How does a protein get a grip on a surface where greasy side chains lie among charges and exposed backbone? That is the problem posed by this target, a SnoaL-like domain-containing protein from Actinomycetes. Its helices offer nonpolar groups to bury, while a neighbouring loop and strand offer hydrogen bonds that need precise alignment. The binder is a nanobody. All structures and changes in binding described here are predictions, not measurements.

Target sequence: MSQQNIELVRGGYQSFANGDTESLMALFDEDIEWVQPGESAVSGTYRGKAELGEFLVALAAKEPTISPRRFLADGETVIVLSEATIGGETGHSAEVYTIRNGKTMRVQVYGDTAMMERQYGRKPVAATG

Starting nanobody: EVQLVESGGGLVQPGGSLRLSCAASGRTEGIFAMGWYRQAPGKGRELVAGIFAGFGATGYADSVKGRFTISRDNAKNTLYLQMNSLRPEDTAVYYCAFQEPRERGDEYRFLVYWGQGTLVTVSS

The predicted pose of the binder on its target:
């Protein structure tokens, strides 16, 4: 059960690596919620597959290298401990997946928000809209 | 690999319109996403509009929503940016980009193929 959920998350990385965007997006629920913390230009809560796709395009613009180092599971939860290298700078993160009925319902990222602000720029504080 | 050639830039008055084209050649299997980026003098390169390959989801920078439309023609392997109601602050070199993910060992990388850019100048 927990290993099955890990393999679902690993399968997402494989679909990504193959450029199989249909298979990748099929792993997410229609009401997926992706939460990218912090105040960077790519930070926010992305709801639904269309917004998730927009986030992924924006994230890719800085050509990150993403290294999932360890997969942990407990019940509906999978935690991926990752490193990301962006602009020659390496940060660490945990991506917390909530999986139900073989679909990812939510991803909460806990990551290096200072690095993301340096690399992607910061949202305007007073006029954020 | 993939080669990208932008066209359609030029000088235009405020309120005018331009349509940018990005012709892709070479191997395009595995392209994850496509987009238009711009770089104004003294500024960093910023995403203007993007489209998710195979799925068709589009996204826009807030500064261009309602004025710019991204689209593609898969048969011609061409990406478009329709720019309407142009403003002086839209002046920049516009680049198209195709994004290809790659697995290498235990790492996943985005490879980005860039065009050479096309200049858009909006001036009264």
């Amino acid at each position: 059960m927990s290993q099955q959920n890990i393999e679902l998350v690993r399968g997402g990385y494989q679909s990504f690596a193959n450029g199989d965007t249909e298979s990748l997006m099929a792993l997410f629920d229609e009401d997926i919620e992706w939460v990218q913390p912090g105040e960077s230009a790519v930070s926010g809560t992305y709801r639904g597959k269309a917004e998730l796709g927009e986030f992924l395009v924006a994230l890719a613009a800085k050509e990150p290298t993403i290294s999932p180092r360890r997969f942990l599971a407990d019940g509906e939860t999978v935690i991926v401990l990752s490193e990301a290298t962006i602009g020659g700078e390496t940060g660490h993160s945990a991506e917390v997946y909530t999986i139900r009925n073989g679909k990812t319902m939510r991803v909460q990222v806990y990551g290096d928000t200072a690095m993301m602000e340096r690399q992607y720029g910061r949202k305007p504080v007073a006029a954020t809209g | 690999e993939v080669q990208l050639v932008e066209s359609g830039g030029g000088l235009v008055q405020p309120g005018g319109s331009l349509r940018l084209s990005c012709a892709a050649s070479g191997r395009t299997e595995g392209i994850f996403a496509m987009g238009w980026y711009r770089q104004a003098p003294g500024k960093g390169r910023e995403l203007v509009a993007g489209i998710f390959a195979g799925f068709g989801a589009t996204g826009y920078a807030d500064s261009v929503k309602g004025r710019f439309t991204i689209s593609r023609d898969n048969a011609k392997n061409t990406l478009y940016l329709q720019m309407n109601s142009l403003r002086p602050e839209d002046t920049a070199v516009y680049y198209c980009a195709f994004q290809e993910p790659r697995e290498r060992g235990d790492e996943y990388r985005f490879l980005v193929y860039w065009g050479q850019g096309t200049l858009v100048t909006v001036s009264s």

Residues are numbered sequentially along each chain, not by an antibody scheme. Each design is made from, and compared with, the template: the best sequence so far.

## Design 1: Y108 and F110

The CDR3 substitutions Y108→R/F110→L are predicted to weaken binding greatly. In the template, the binder's Y108 lies against target Y13, F16, A17 and P68, while its F110 covers target F16, A60 and P64. Their backbones also hydrogen-bond to those of target I66 and P64, respectively.

The variant has no reliable pose, so its contacts are unknown. Removing both rings and bringing a charge to a largely nonpolar patch plausibly undermines the loop's grip, but the effects cannot be separated.

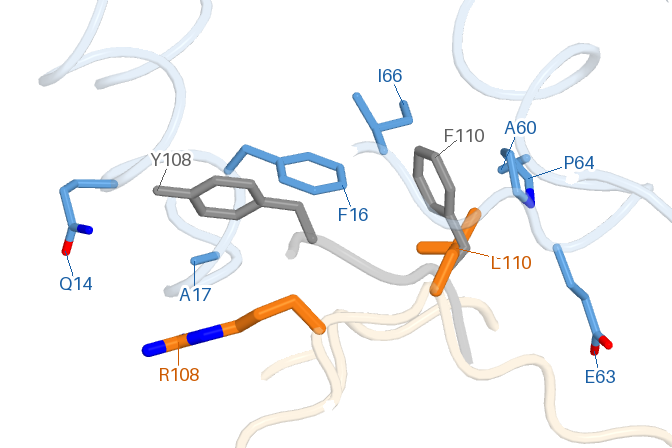
Y108→R/F110→L is laid onto the template's pose near target F16, A17, P64 and I66, with old side chains gray, new ones orange and target residues blue. Each close-up shows one of several predicted models, with close polar atoms joined by dashes; the text counts only contacts that most of the models share.

## Design 2: F32

In CDR1, F32→L is predicted to weaken binding. The phenylalanine touches target F16, T21 and L56. Leucine keeps F16 and T21 but loses L56, and a new contact between binder F110 and target E63 does not compensate. Both side chains are hydrophobic, so the ring's reach or flat shape probably matters.

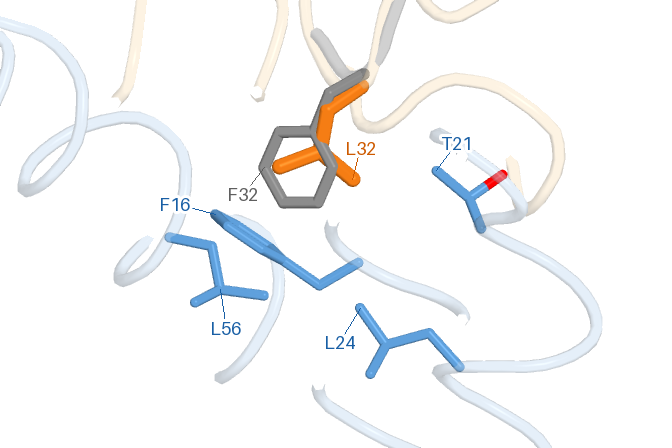
F32→L is shown with target F16, T21, L24 and L56.

## Design 3: I31, Y108 and R109

Together, I31→V/Y108→S/R109→A are predicted to weaken binding sharply. In the template, binder I31 has no steady target contact and R109 only grazes target P64 and T65. That makes the loss of the well-packed Y108 ring the likeliest cause, since serine cannot cover the same surface. This remains an inference: the substitution is not isolated, and the variant cannot be placed with confidence.

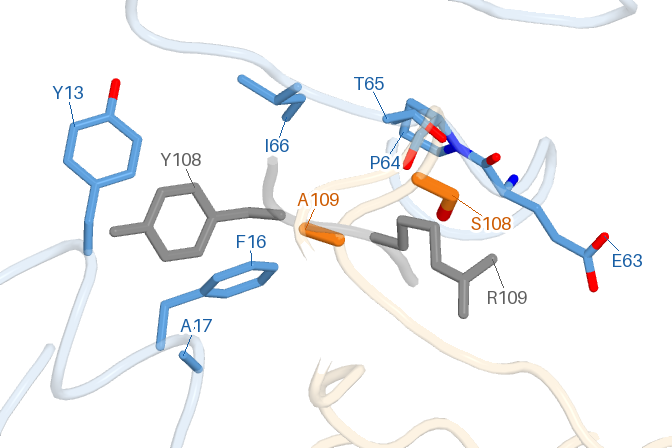
Y108→S/R109→A is overlaid on the template's pose beside target Y13, F16, A17, P64 and T65.

## Design 4: P101

P101→I, in CDR3, is predicted to strengthen binding, and this design becomes the template. Proline touches target F16, whereas isoleucine extends to A17 as well. Contacts shift elsewhere too: binder F110 gains target E63 and I66, binder F32 trades target T21 for A60, and binder A33 and L47 lose target V57 and A58, respectively.

A branched hydrocarbon may cover this nonpolar stretch of helix better. Releasing proline's backbone constraint could also help the loop settle.

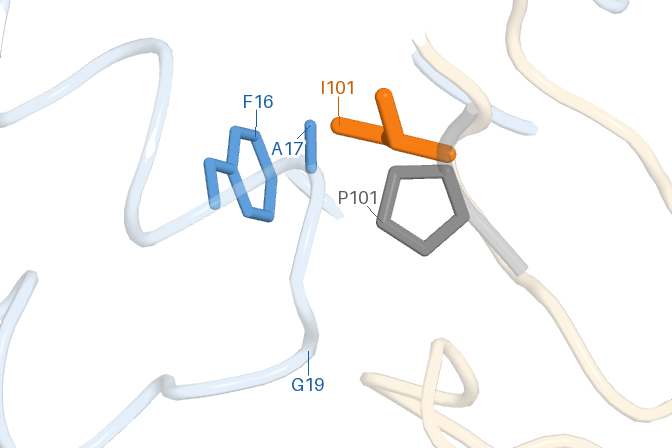
P101→I appears beside target F16, A17 and G19.

## Design 5: A53 and I101

The pair A53→S/I101→V is predicted to strengthen binding, and both substitutions are carried forward. Residue 53, in CDR2, only brushes target T21 before and after, and valine meets target F16 and A17 just as isoleucine does. The contacts do not explain the gain, though they show that the smaller branched side chain still reaches this patch.

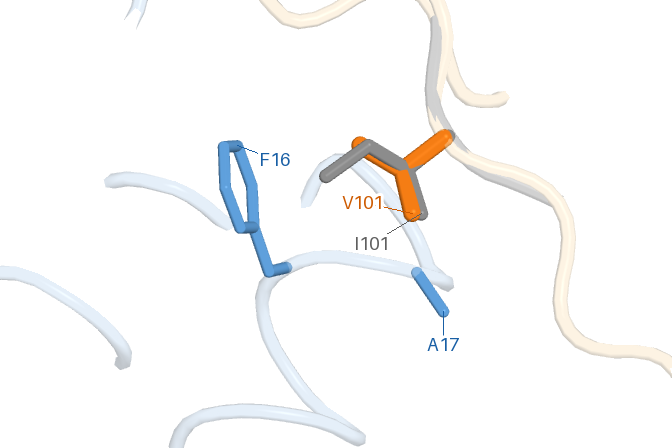
I101→V is shown against target F16 and A17.

## Design 6: F32, G54 and Q99

Changing all three CDRs with F32→M/G54→Y/Q99→W is predicted to weaken binding. Methionine keeps target F16 and exchanges A60 for G19 and T21. Tyrosine spreads over target T21, E22, M25 and K49, but glycine's backbone hydrogen bond to T21 disappears, and binder F55 loses M25 and K49. Tryptophan lies against target F16, L56, V57 and A60, giving up glutamine's hydrogen bond to the V57 backbone.

Touching more surface is not enough. The lost hydrogen bonds, the displacement of F55 or the missing F32 ring could each outweigh the new packing.

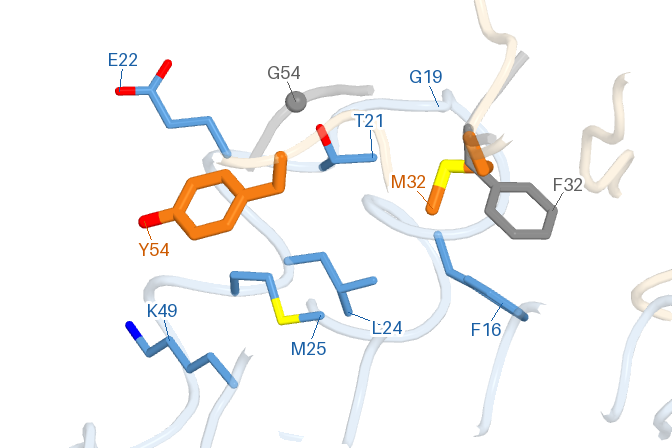
F32→M/G54→Y is shown among target F16, T21, E22, M25 and K49.

## Design 7: G30

With G30→S in CDR1, predicted binding is about the same, so the template keeps glycine. Glycine skims target N18 and G19, and serine adds only a glancing approach to A17. A small polar group at the rim probably stays mostly in water, where it changes little.

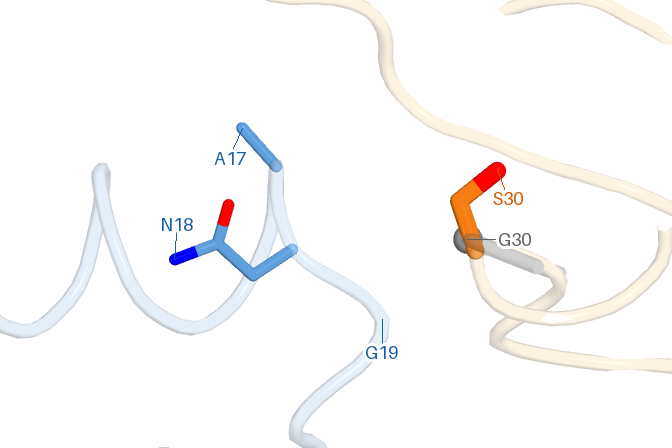
G30→S is drawn near target A17, N18 and G19.

## Design 8: F32 and F110

F32→S/F110→M is predicted to weaken binding. Serine retains target F16 but loses A60. Methionine keeps target F16, A60 and P64, along with the backbone hydrogen bond, and gains L59 while losing E63 and I66. New contacts from binder F52 and Q99 do not make up the difference. Given design 2, losing the ring at 32 could be enough to explain the result, so methionine's own effect is unresolved.

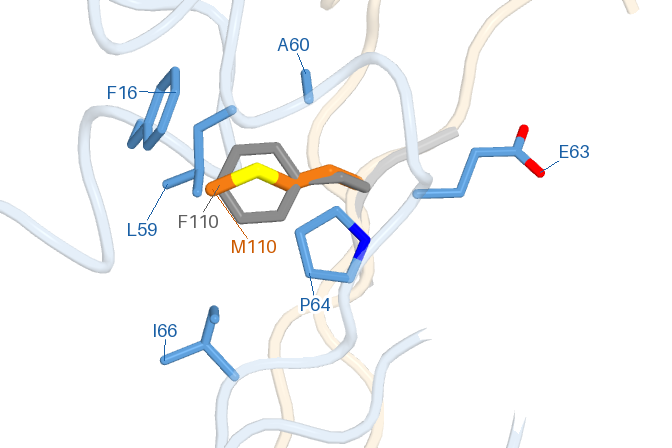
F110→M is shown with target F16, L59, A60, E63, P64 and I66.

## Design 9: F52, S53 and G54

The CDR2 substitutions F52→W/S53→Y/G54→Q leave predicted binding essentially unchanged and are not adopted. Tryptophan touches the same target residues as phenylalanine: T21, M25, G53 and L56. Tyrosine finds no steady partner, and glutamine replaces the backbone hydrogen bond to target T21 with faint contacts from G19 to E22. The extra bulk seems to be tolerated without being useful, although opposing effects could be cancelling.

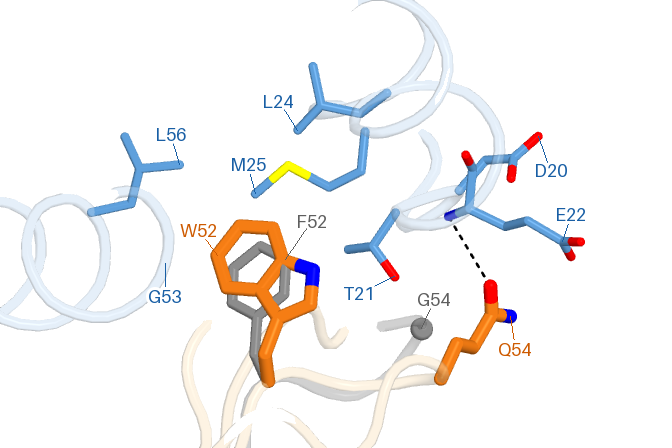
F52→W/G54→Q appears with target T21, E22, M25, G53 and L56.

## Design 10: F110

On its own, F110→N is predicted to weaken binding severely. Asparagine keeps the backbone pairing with target P64 and adds another hydrogen bond to that residue's backbone. It still touches target A60 and E63, but no longer F16 or I66.

The likely problem is polarity. An amide must shed water to enter a largely nonpolar site, and the added hydrogen bond may not repay that cost.

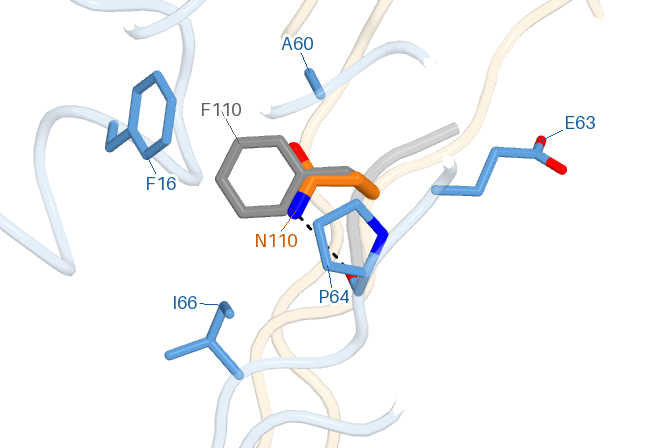
F110→N is shown amid target F16, A60, E63, P64 and I66.

## Design 11: E107

E107→T, in CDR3, makes no appreciable difference to predicted binding, and the template stays as it is. Glutamate rests against target T65, whereas threonine hydrogen-bonds to S67 on the same strand. This looks like an even exchange of modest interactions.

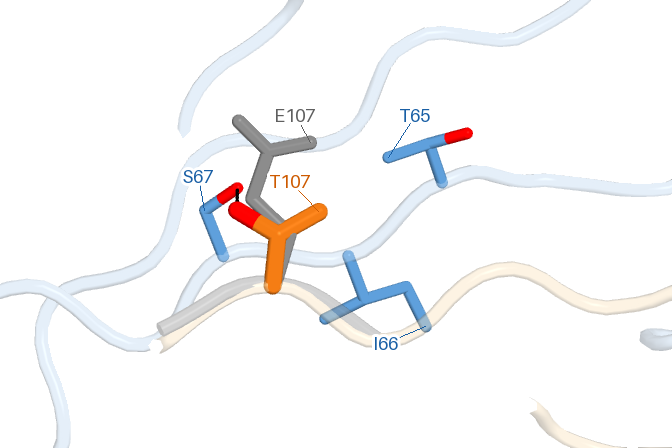
E107→T is drawn alongside target T65, I66 and S67.

## Design 12: F52

F52→L is predicted to strengthen binding and enters the template. Of the ring's contacts with target T21, M25, G53 and L56, leucine holds only G53 in this model. Nearby, however, binder F55 now settles against target T21 and forms a backbone hydrogen bond to it.

A smaller side chain may let CDR2 seat itself in a way that neither phenylalanine nor tryptophan allows. When judging a substitution, check what its neighbours gain as well.

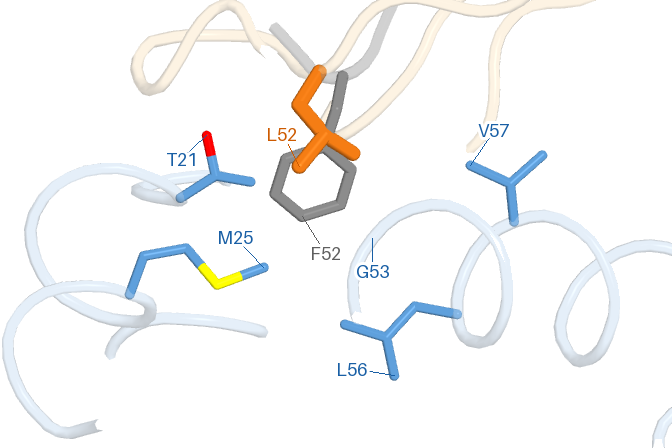
F52→L is shown with target T21, M25, G53, L56 and V57.

## Design 13: G54, F110 and V112

The combination G54→Q/F110→V/V112→A is predicted to strengthen binding and becomes the template. Glutamine packs against target E22, which glycine hardly reaches. Valine at 110 loses target F16, A60 and I66 but keeps E63, P64 and the backbone hydrogen bond. Alanine at 112 loses target A61 while preserving its contact and backbone hydrogen bond with E63.

Elsewhere, framework residues Y37 and L47 gain target A61, and binder L52 gains target T21. Binder F32 loses target A60, and Q99 loses its hydrogen bond to target V57. Smaller CDR3 side chains may let the framework approach the helix, though no single substitution can be credited. Valine, like asparagine in design 10, gives up target F16 and I66, which suggests that staying nonpolar matters more at 110 than keeping those contacts.

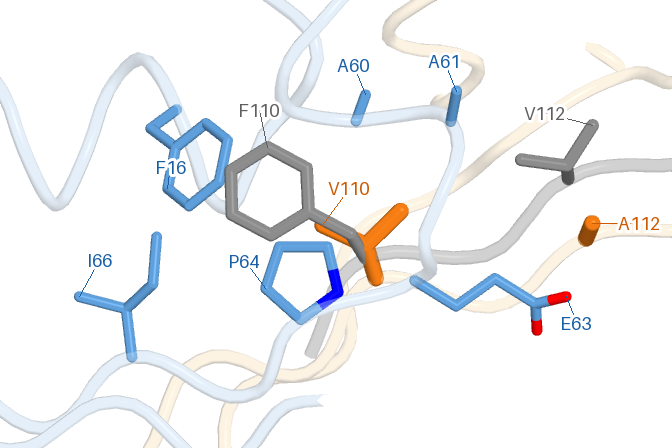
F110→V/V112→A is shown near target F16, A60, A61, E63 and P64.

## Design 14: E107

Applied to the updated template, E107→T again leaves predicted binding about level and is not kept. The contact with target T65 once more gives way to a hydrogen bond with S67. The intervening substitutions apparently do little to alter this trade.

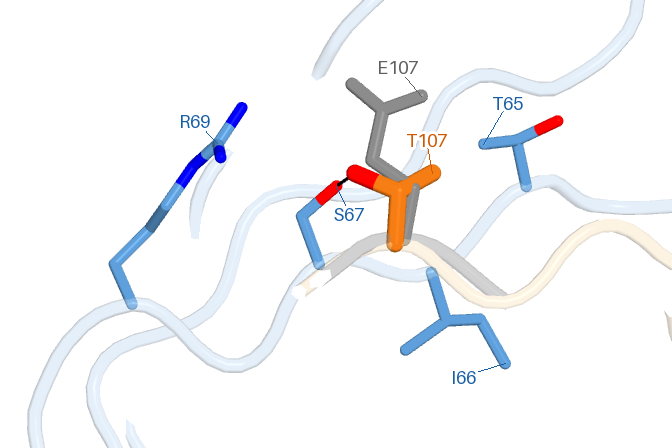
E107→T appears beside target T65, I66, S67 and R69.

## Design 15: A57

In CDR2, A57→Y is predicted to weaken binding by a wide margin. Alanine sits against target G53, where the absence of a side chain permits a close approach. Tyrosine reaches target M25 and K49 instead. Binder L52 loses target L56 and V57 while gaining M25, and binder L47 shifts from target A61 to A58. The ring is probably too large for this tight spot and disturbs the packing along the helix.

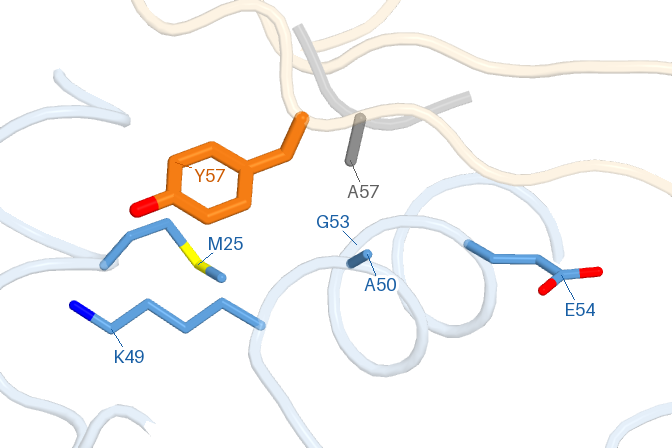
A57→Y is shown with target M25, K49, A50, G53 and E54.

## What this target wants

The best sequence overall is design 13, which has a confidently modelled interface and is predicted to bind far more strongly than the starting nanobody. It carries F52→L/A53→S/G54→Q/P101→V/F110→V/V112→A.

Final nanobody: EVQLVESGGGLVQPGGSLRLSCAASGRTEGIFAMGWYRQAPGKGRELVAGILSQFGATGYADSVKGRFTISRDNAKNTLYLQMNSLRPEDTAVYYCAFQEVRERGDEYRVLAYWGQGTLVTVSS

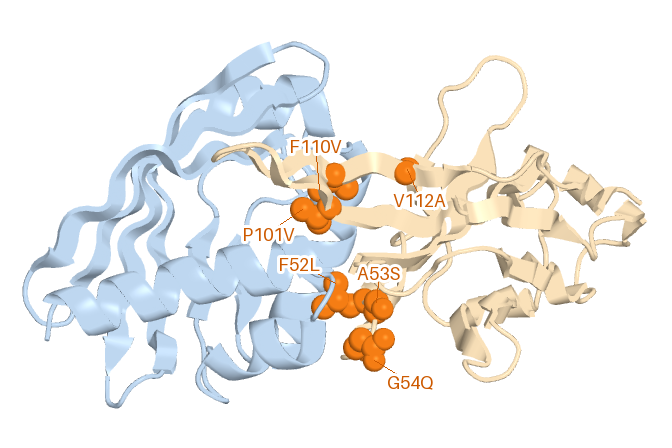
The final complex is shown with the target pale blue, the binder pale orange and side chains that differ from the start as orange spheres.

The predictions favor nonpolar cover around target F16 and A17: phenylalanine at binder position 32, a branched aliphatic residue at 101 and probably tyrosine at 108, although that residue is only changed alongside others. The backbone of binder residues 108, 110 and 112 secures CDR3 to target I66, P64 and E63. Position 110 appears to need a nonpolar side chain, and valine suffices in the company of Q54 and A112.

Against the helices, the predictions favor compact side chains, leucine at binder 52 and alanine at 57, with F55 covering target T21, M25 and K49 and the framework meeting target A61. Salt bridges from binder D106 to target R69 and binder K65 to target E54 appear in the final model, but their value is untested. Binder positions 30 and 107 are indifferent to the substitutions tried.

The changes to avoid are removing the ring at 32 or 108, placing a polar amide at 110 and adding bulk at 57. Extra contacts or hydrogen bonds are not enough to improve predicted binding if they come at the expense of the surrounding fit.